Side-chain substitutions in a minibinder against a phage tail tube protein

The site considered here, on a phage tail tube protein from Comamonas, poses a problem of mixed chemistry. Phenylalanines and other nonpolar residues, spread over loops, strands and helical surface, lie beside charged and polar groups. A binder has to shield the former from water without burying the latter unpartnered. All structures and outcomes described here are computed, so every change in binding is a prediction and none has been measured.

The target sequence, which may represent one domain of the protein, is: MSVLTQGTEIFAMVPTVADPTIFEILRVACPTSFSPGDESSDDIDDTCLDETDTRSNIPGLITPGEASLEINTDPSTASHVRLFQLKKDREKLTWFIGWSDGKSQPAIDADEDLGFTLPSDRTWLVFKGAIGTFPFAFETNSVVKSAMTIKRSGALEWVRKSTTP

The starting design, an 83-residue minibinder, is: SYYNLIKETMKEMAPLLSEDLNMEIFFSMGRVVERAIEASGNGEVSVEDLRKEAEEVMKDMSPEDQEKFREFFKKYLEKLKNQ

Predicted complex (target, then binder):
């Protein structure tokens, strides 16, 4: 199920091309769908029905989920070019989903432990992850779509919009 | 447009290429077209400028990837002439 509503924006904190020790905020152009993903339940194995084996998984064992991000992929779009480079580099990024309840962007802040600040006038979903796949899907009208996967690491963090300035 | 022609060419060529190479060629051709448009100064792209920029982009590719890129580029130029 797509969770993108009109006005939702997707950003990542990425190293700059010129100096990988310096970070910037990349805004993803033309996102069409986003899902943060769920915990994986595919660890259950049914290969031995008459005995317990080492492949049995304990219910409740948590592994990081996989998010998905669909874009209308375009070779002229700088953010799409950069995302492909970051996929090839297997770069673990911090991702920000800005809810439609605001229009602000994340800000780089080298003085913060995490390296960024989030404006309080918008609801955010924040997580870390690296792009895993970046495939093509072709539509009948020459539209190219990519439903990329993001292998999340760590927890999803919700940061609610503040009602006080 | 020159960028839409990349998408059309990729639609035909993608089954003949690996997934990783598909994406590399797709975005490399985008850079070729962008640089050729910049070189033209008026947005009308010459085949000579496209070839020059294609050679520059291929410098970062393996010899095997260069061969596949040249196949793609040849198909792209054929489609451009038929427009």
């Amino acid at each position: 199920m797509s969770v993108l509503t009109q006005g939702t924006e997707i950003f990542a904190m990425v190293p700059t091309v010129a100096d990988p020790t310096i970070f910037e905020i990349l805004r993803v152009a033309c996102p069409t769908s986003f899902s943060p993903g769920d915990e994986s339940s595919d660890d259950i194995d049914d290969t031995c029905l008459d005995e317990t084996d080492t492949r049995s998984n304990i219910p409740g064992l948590i592994t990081p989920g996989e998010a998905s991000l669909e874009i209308n992929t375009d070779p002229s779009t700088a953010s799409h070019v950069r995302l492909f480079q970051l996929k090839k580099d297997r770069e673990k990024l911090t991702w920000f989903i800005g809810w439609s309840d605001g229009k602000s962007q994340p800000a780089i802040d080298a003085d913060e432990d995490l390296g960024f600040t989030l404006p309080s006038d918008r609801t955010w979903l924040v997580f870390k992850g690296a792009i895993g796949t970046f495939p093509f899907a072709f539509e009948t009208n020459s539209v190219v779509k990519s439903a990329m996967t993001i292998k999340r690491s760590g927890a999803l963090e919700w940061v609610r919009k503040s009602t006080t300035p | 447009s020159y960028y839409n022609l990349i998408k059309e060419t990729m639609k035909e060529m993608a089954p003949l290429l690996s997934e990783d190479l598909n994406m590399e060629i797709f975005f490399s051709m985008g850079r070729v077209v962008e640089r050729a448009i910049e070189a033209s100064g008026n947005g009308e792209v010459s085949v000579e400028d496209l070839r020059k920029e294609a050679e520059e982009v291929m410098k970062d590719m393996s010899p095997e990837d260069q061969e596949k890129f040249r196949e793609f580029f040849k198909k792209y130029l054929e489609k451009l002439k038929n427009q």

The binder meets the target with two helices. From the first, Y3, I6 and K7 lie along the target's D74–S76 loop, while M10, K11 and A14 gather around the target's F138. From the second, M23, F26 and F27 face a largely nonpolar patch, and D20 and E24 form salt bridges with the target's K87 and K88. Each trial makes substitutions in the incumbent, the best design so far, and is compared with it.

Trial 1 combines K11R and F27R, and scores far below the incumbent. The binder's K11 originally rests on the target's F138, and its F27 sits against the target's T73, P75, H80, V81 and F84. The variant has no reliably modelled pose. Placing a charge in the nonpolar surroundings of position 27 is a plausible cause, although the two substitutions cannot be separated.

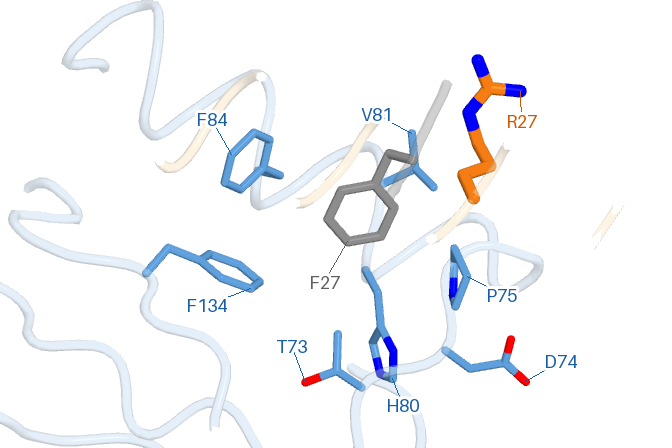
F27R near the target's P75, H80, V81 and F84, with the old side chain in gray, the new one in orange and target residues in blue. Here and below, any dashes link polar atoms that lie close in one sampled model; the discussion ignores those that don't recur across predictions.

Trial 2, with M23F and F27Y, also scores far below the incumbent. The binder's M23 lies against the target's F84, F134 and F136, and no dependable placement emerges after the change. A rigid phenyl ring may crowd a space that flexible methionine accommodates, or the tyrosine hydroxyl at 27 may be buried without a partner.

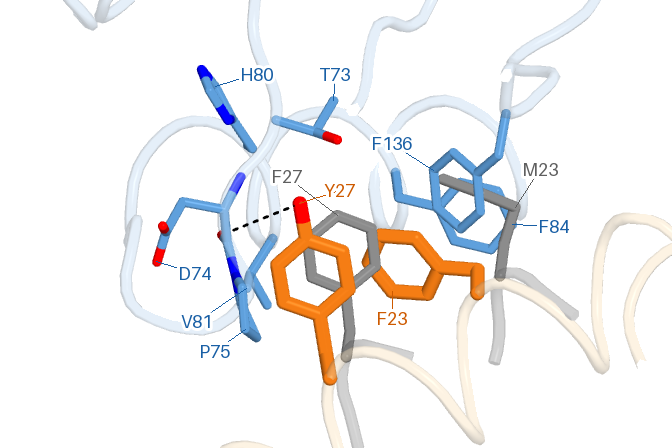
F27Y and M23F with the target's P75, H80, V81, F84 and F136.

In trial 3, N4D scores about level with the incumbent and is not kept. Neither asparagine nor aspartate at this first-helix position holds a steady contact with the target, which probably explains why the added charge matters so little. The neighbouring binder residue Y3 gains contact with the target's P75, to no evident benefit.

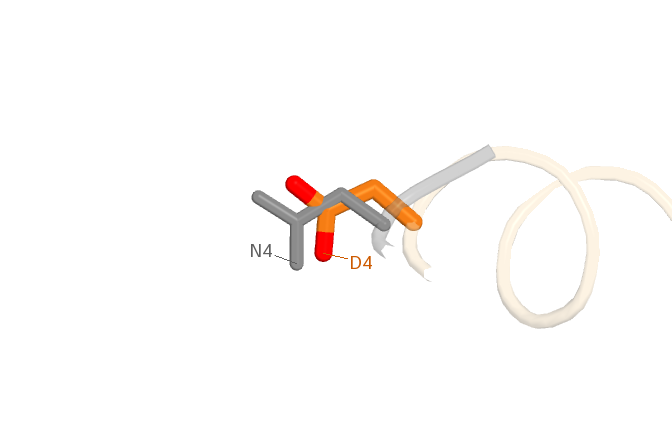
N4D, with no target residue near enough to be drawn.

Trial 4 pairs I6V with E24D and scores far below the incumbent. The binder's I6 touches the target's P75, and its E24 pairs with the target's K88. Each substitution preserves the chemistry but removes a carbon, and the resulting pose is uncertain. Lost reach at either position could be responsible, as could the weaker helical preference of both new residues.

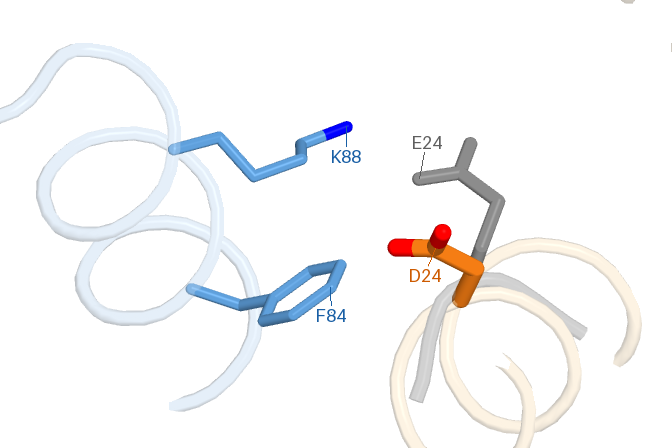
E24D beside the target's F84 and K88, with the variant laid onto the earlier design's pose.

M23Q and F26L, in trial 5, give a design that scores far below the incumbent. The binder's F26 spans the target's T73, D74, P75 and F136, and leucine offers less surface with which to do so. Glutamine, meanwhile, brings a polar amide to a position surrounded by target phenylalanines. Either could explain why the variant finds no convincing pose.

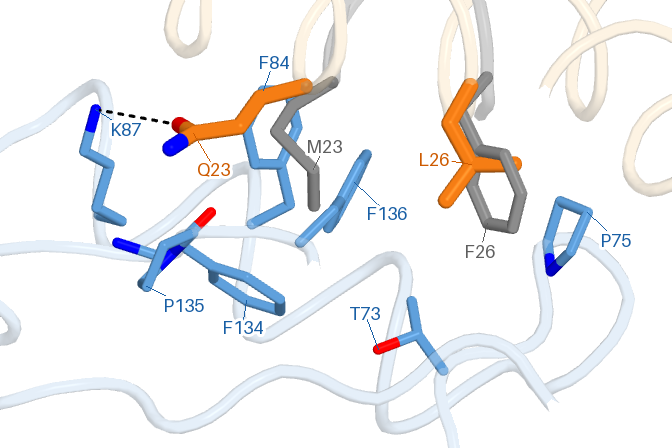
M23Q and F26L with the target's T73, P75, F84, F134 and F136.

Trial 6 joins I6V to F26W and scores below the incumbent, by a plain rather than a large margin. Both binder positions originally touch the target's P75, and the new arrangement cannot be modelled with confidence. Tryptophan remains aromatic but may be too bulky beside this loop; the shortened side chain at 6 is an equally open explanation.

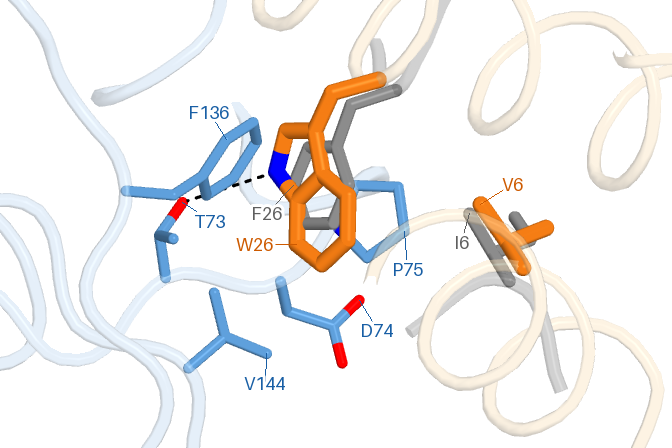
F26W and I6V with the target's T73, D74, P75, F136 and V144.

Trial 7 makes the single substitution N22Q, which scores above the incumbent and replaces it. Old and new residues both lie against the target's F136. The binder's Y3 again picks up the target's P75, but that accompanied no gain in trial 3, so the contacts do not account for the result. Glutamine's extra methylene may sit better against the ring, and it generally suits a helix better than asparagine does.

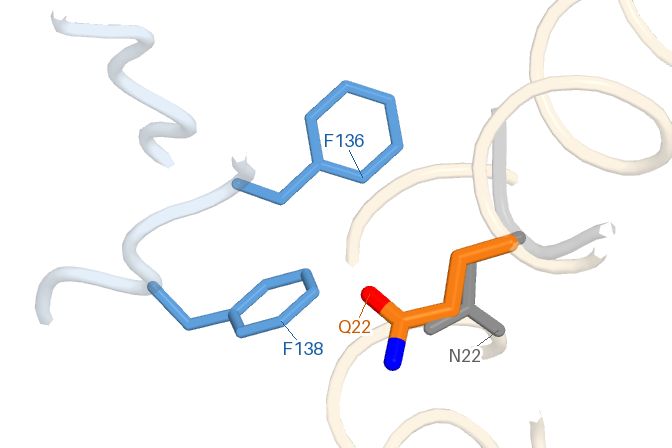
N22Q beside the target's F136 and F138.

In trial 8, M23P and R35N together score far above the incumbent, and both are carried forward alongside Q22. Proline retains methionine's contacts with the target's F84 and F136 but gives up F134, which the binder's F27 reaches in the new design. Position 35 has no steady target contact before or after. Proline often disrupts helices, yet here, early in the second helix, its compact ring may fit well against the aromatic side chains. That is an inference, since neither substitution is tried alone.

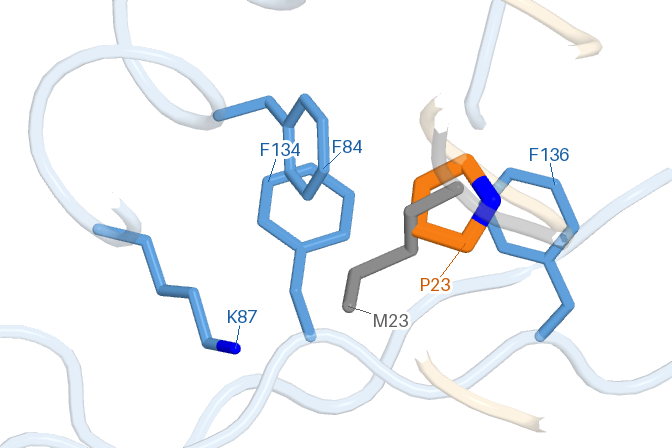
M23P among the target's F84, K87, F134 and F136.

F27V, in trial 9, scores far below this new incumbent. Phenylalanine contacts the target's T73, P75, H80, V81, F84 and F134, whereas valine reaches only F84 and F136. The rest of the binder shifts as well: M10 and Q22 lose the target's F136, F26 loses T73, and Q22 and F26 now meet F138. A new hydrogen bond from the binder's K11 to the backbone of the target's S142 does not compensate. Valine appears too small to hold the helix in its former position.

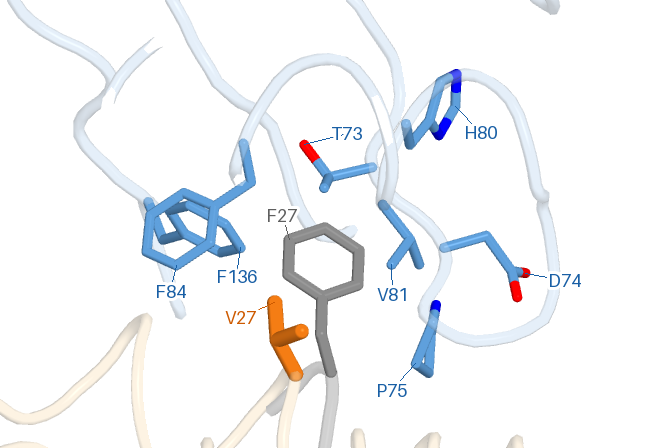
F27V with the target's P75, H80, V81, F84 and F136.

Trial 10 applies I6V and P23Q, and the variant scores far below the incumbent. The binder's I6 and P23 had covered the target's P75 and its F84 and F136, respectively; no trustworthy pose remains. As in trial 5, an amide may be poorly suited to the aromatic surroundings of position 23. However, I6V has accompanied a decline each time it has appeared, and may contribute here too.

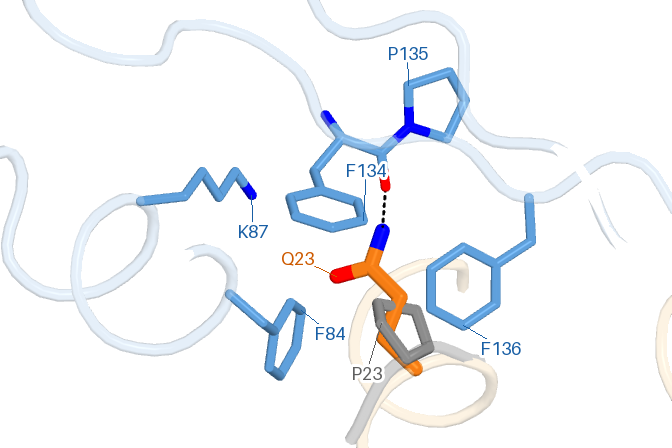
P23Q with the target's F84, F134, P135 and F136.

With E8T, trial 11 scores essentially the same as the incumbent, which stays in place. Glutamate and threonine alike only graze the target's S142 from the binder's first helix. So marginal a contact apparently gains or loses little when the charge is removed.

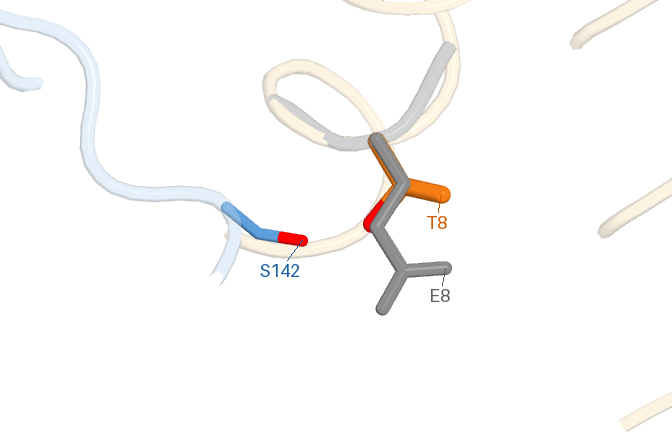
E8T near the target's S142.

Trial 12 introduces A14L and scores far below the incumbent. Leucine still touches the target's F138, as alanine does, but the binder's K11 loses its hydrogen bond to the backbone of the target's E139, and its Q22 loses contact with the target's F136. The larger side chain probably holds the first helix away from the surface, so that added nonpolar bulk costs contacts elsewhere.

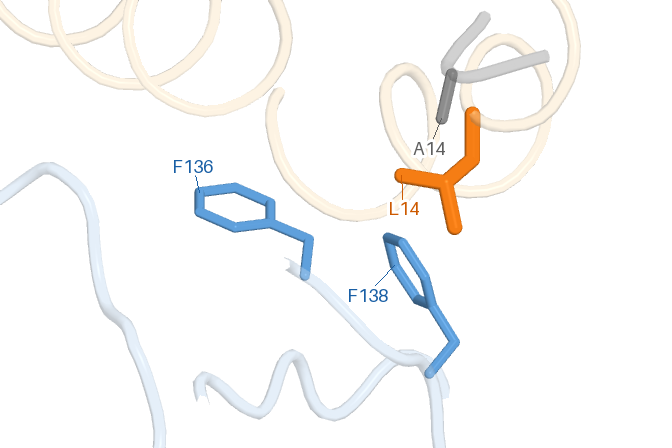
A14L beside the target's F136 and F138.

In trial 13, F27I scores far below the incumbent. Isoleucine keeps the target's V81 and F84 and adds F136, but loses T73, P75, H80 and F134. The binder's I6 and K7 also leave the target's P75, and its M10 leaves F136. New contacts form, from the binder's K11 to the target's E139 and S142 backbone and from its Q22 to F138. The pattern resembles that of valine and suggests that the binder slides when the ring is absent.

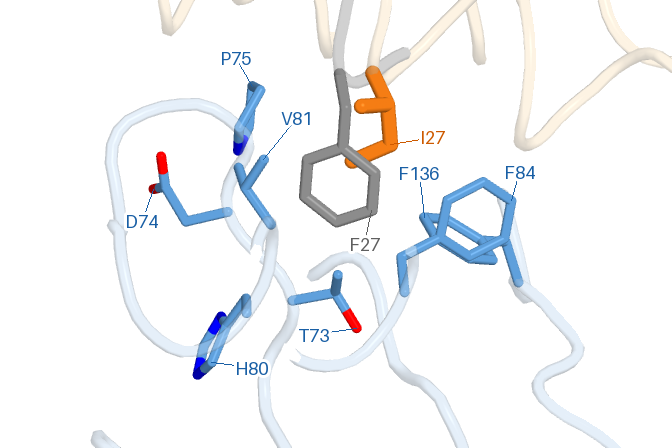
F27I with the target's T73, P75, H80, V81, F84 and F136.

Trial 14, F27L, likewise scores far below the incumbent. The broad contact of the binder's phenylalanine, from the target's P75 across to F134, gives way to a pose too uncertain to interpret. Leucine is strongly hydrophobic and favors helices, so the missing property is more likely the size and flat shape of the ring.

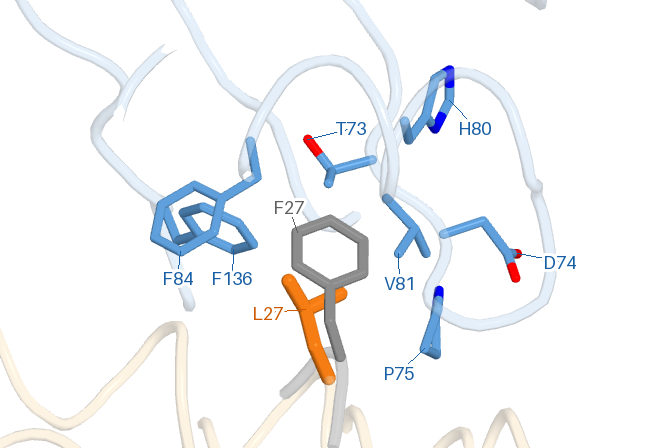
F27L with the target's P75, H80, V81, F84 and F136.

F27N, in trial 15, scores far below the incumbent and yields no reliable placement. Asparagine is both smaller and more polar than phenylalanine, and presumably can neither span the space between the target's P75, V81 and F84 nor repay the cost of burying its amide there.

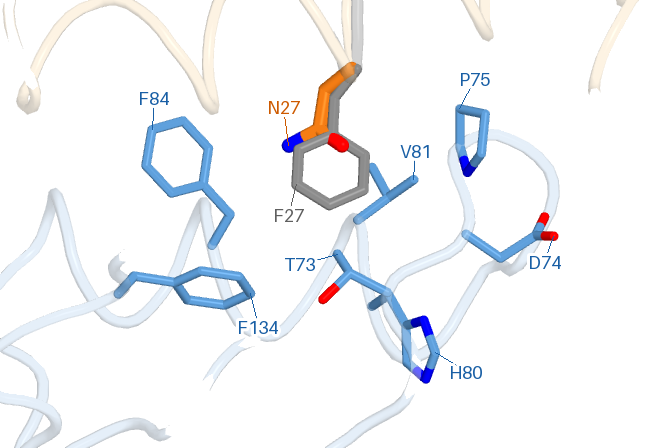
F27N with the target's P75, H80, V81, F84 and F134, the variant laid onto the earlier design's pose.

The best design overall is that of trial 8, which carries N22Q, M23P and R35N. It scores far above the starting design, and its interface is predicted with confidence.

Its sequence is: SYYNLIKETMKEMAPLLSEDLQPEIFFSMGRVVENAIEASGNGEVSVEDLRKEAEEVMKDMSPEDQEKFREFFKKYLEKLKNQ

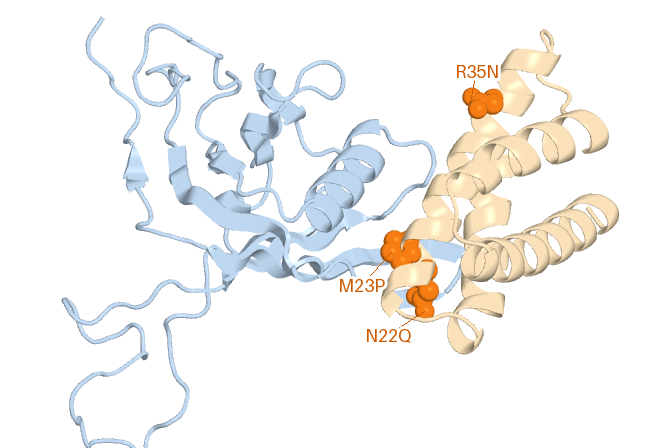
The whole final complex, with the target in pale blue, the binder in pale orange and the side chains that differ from the start as orange spheres.

The predictions favor a binder that covers this target's nonpolar surface with closely fitted side chains. The clearest preference is for phenylalanine at binder position 27, against the target's P75, H80, V81, F84 and F134; smaller aliphatic residues and asparagine are disfavored even as single substitutions. Position 14 is better served by alanine than by leucine against the target's F138, and position 22 by glutamine than by asparagine against F136. Proline at 23, against the target's F84 and F136, belongs to the most favored design, though only in company with N35.

The remaining evidence is less direct. Paired substitutions argue for keeping the binder's F26 and I6 at the target's P75 loop, and for avoiding glutamine or phenylalanine at 23 and arginine or tyrosine at 27. The favored model also retains the binder's M10 and K11 on the target's F138, together with salt bridges from binder K7, D20 and E24 to target D74, K87 and K88, none of them tested singly. Binder positions 4 and 8 tolerate the substitutions tried, whereas within the interface the predictions caution against burying polar groups, removing aromatic rings or adding bulk where the fit is already close.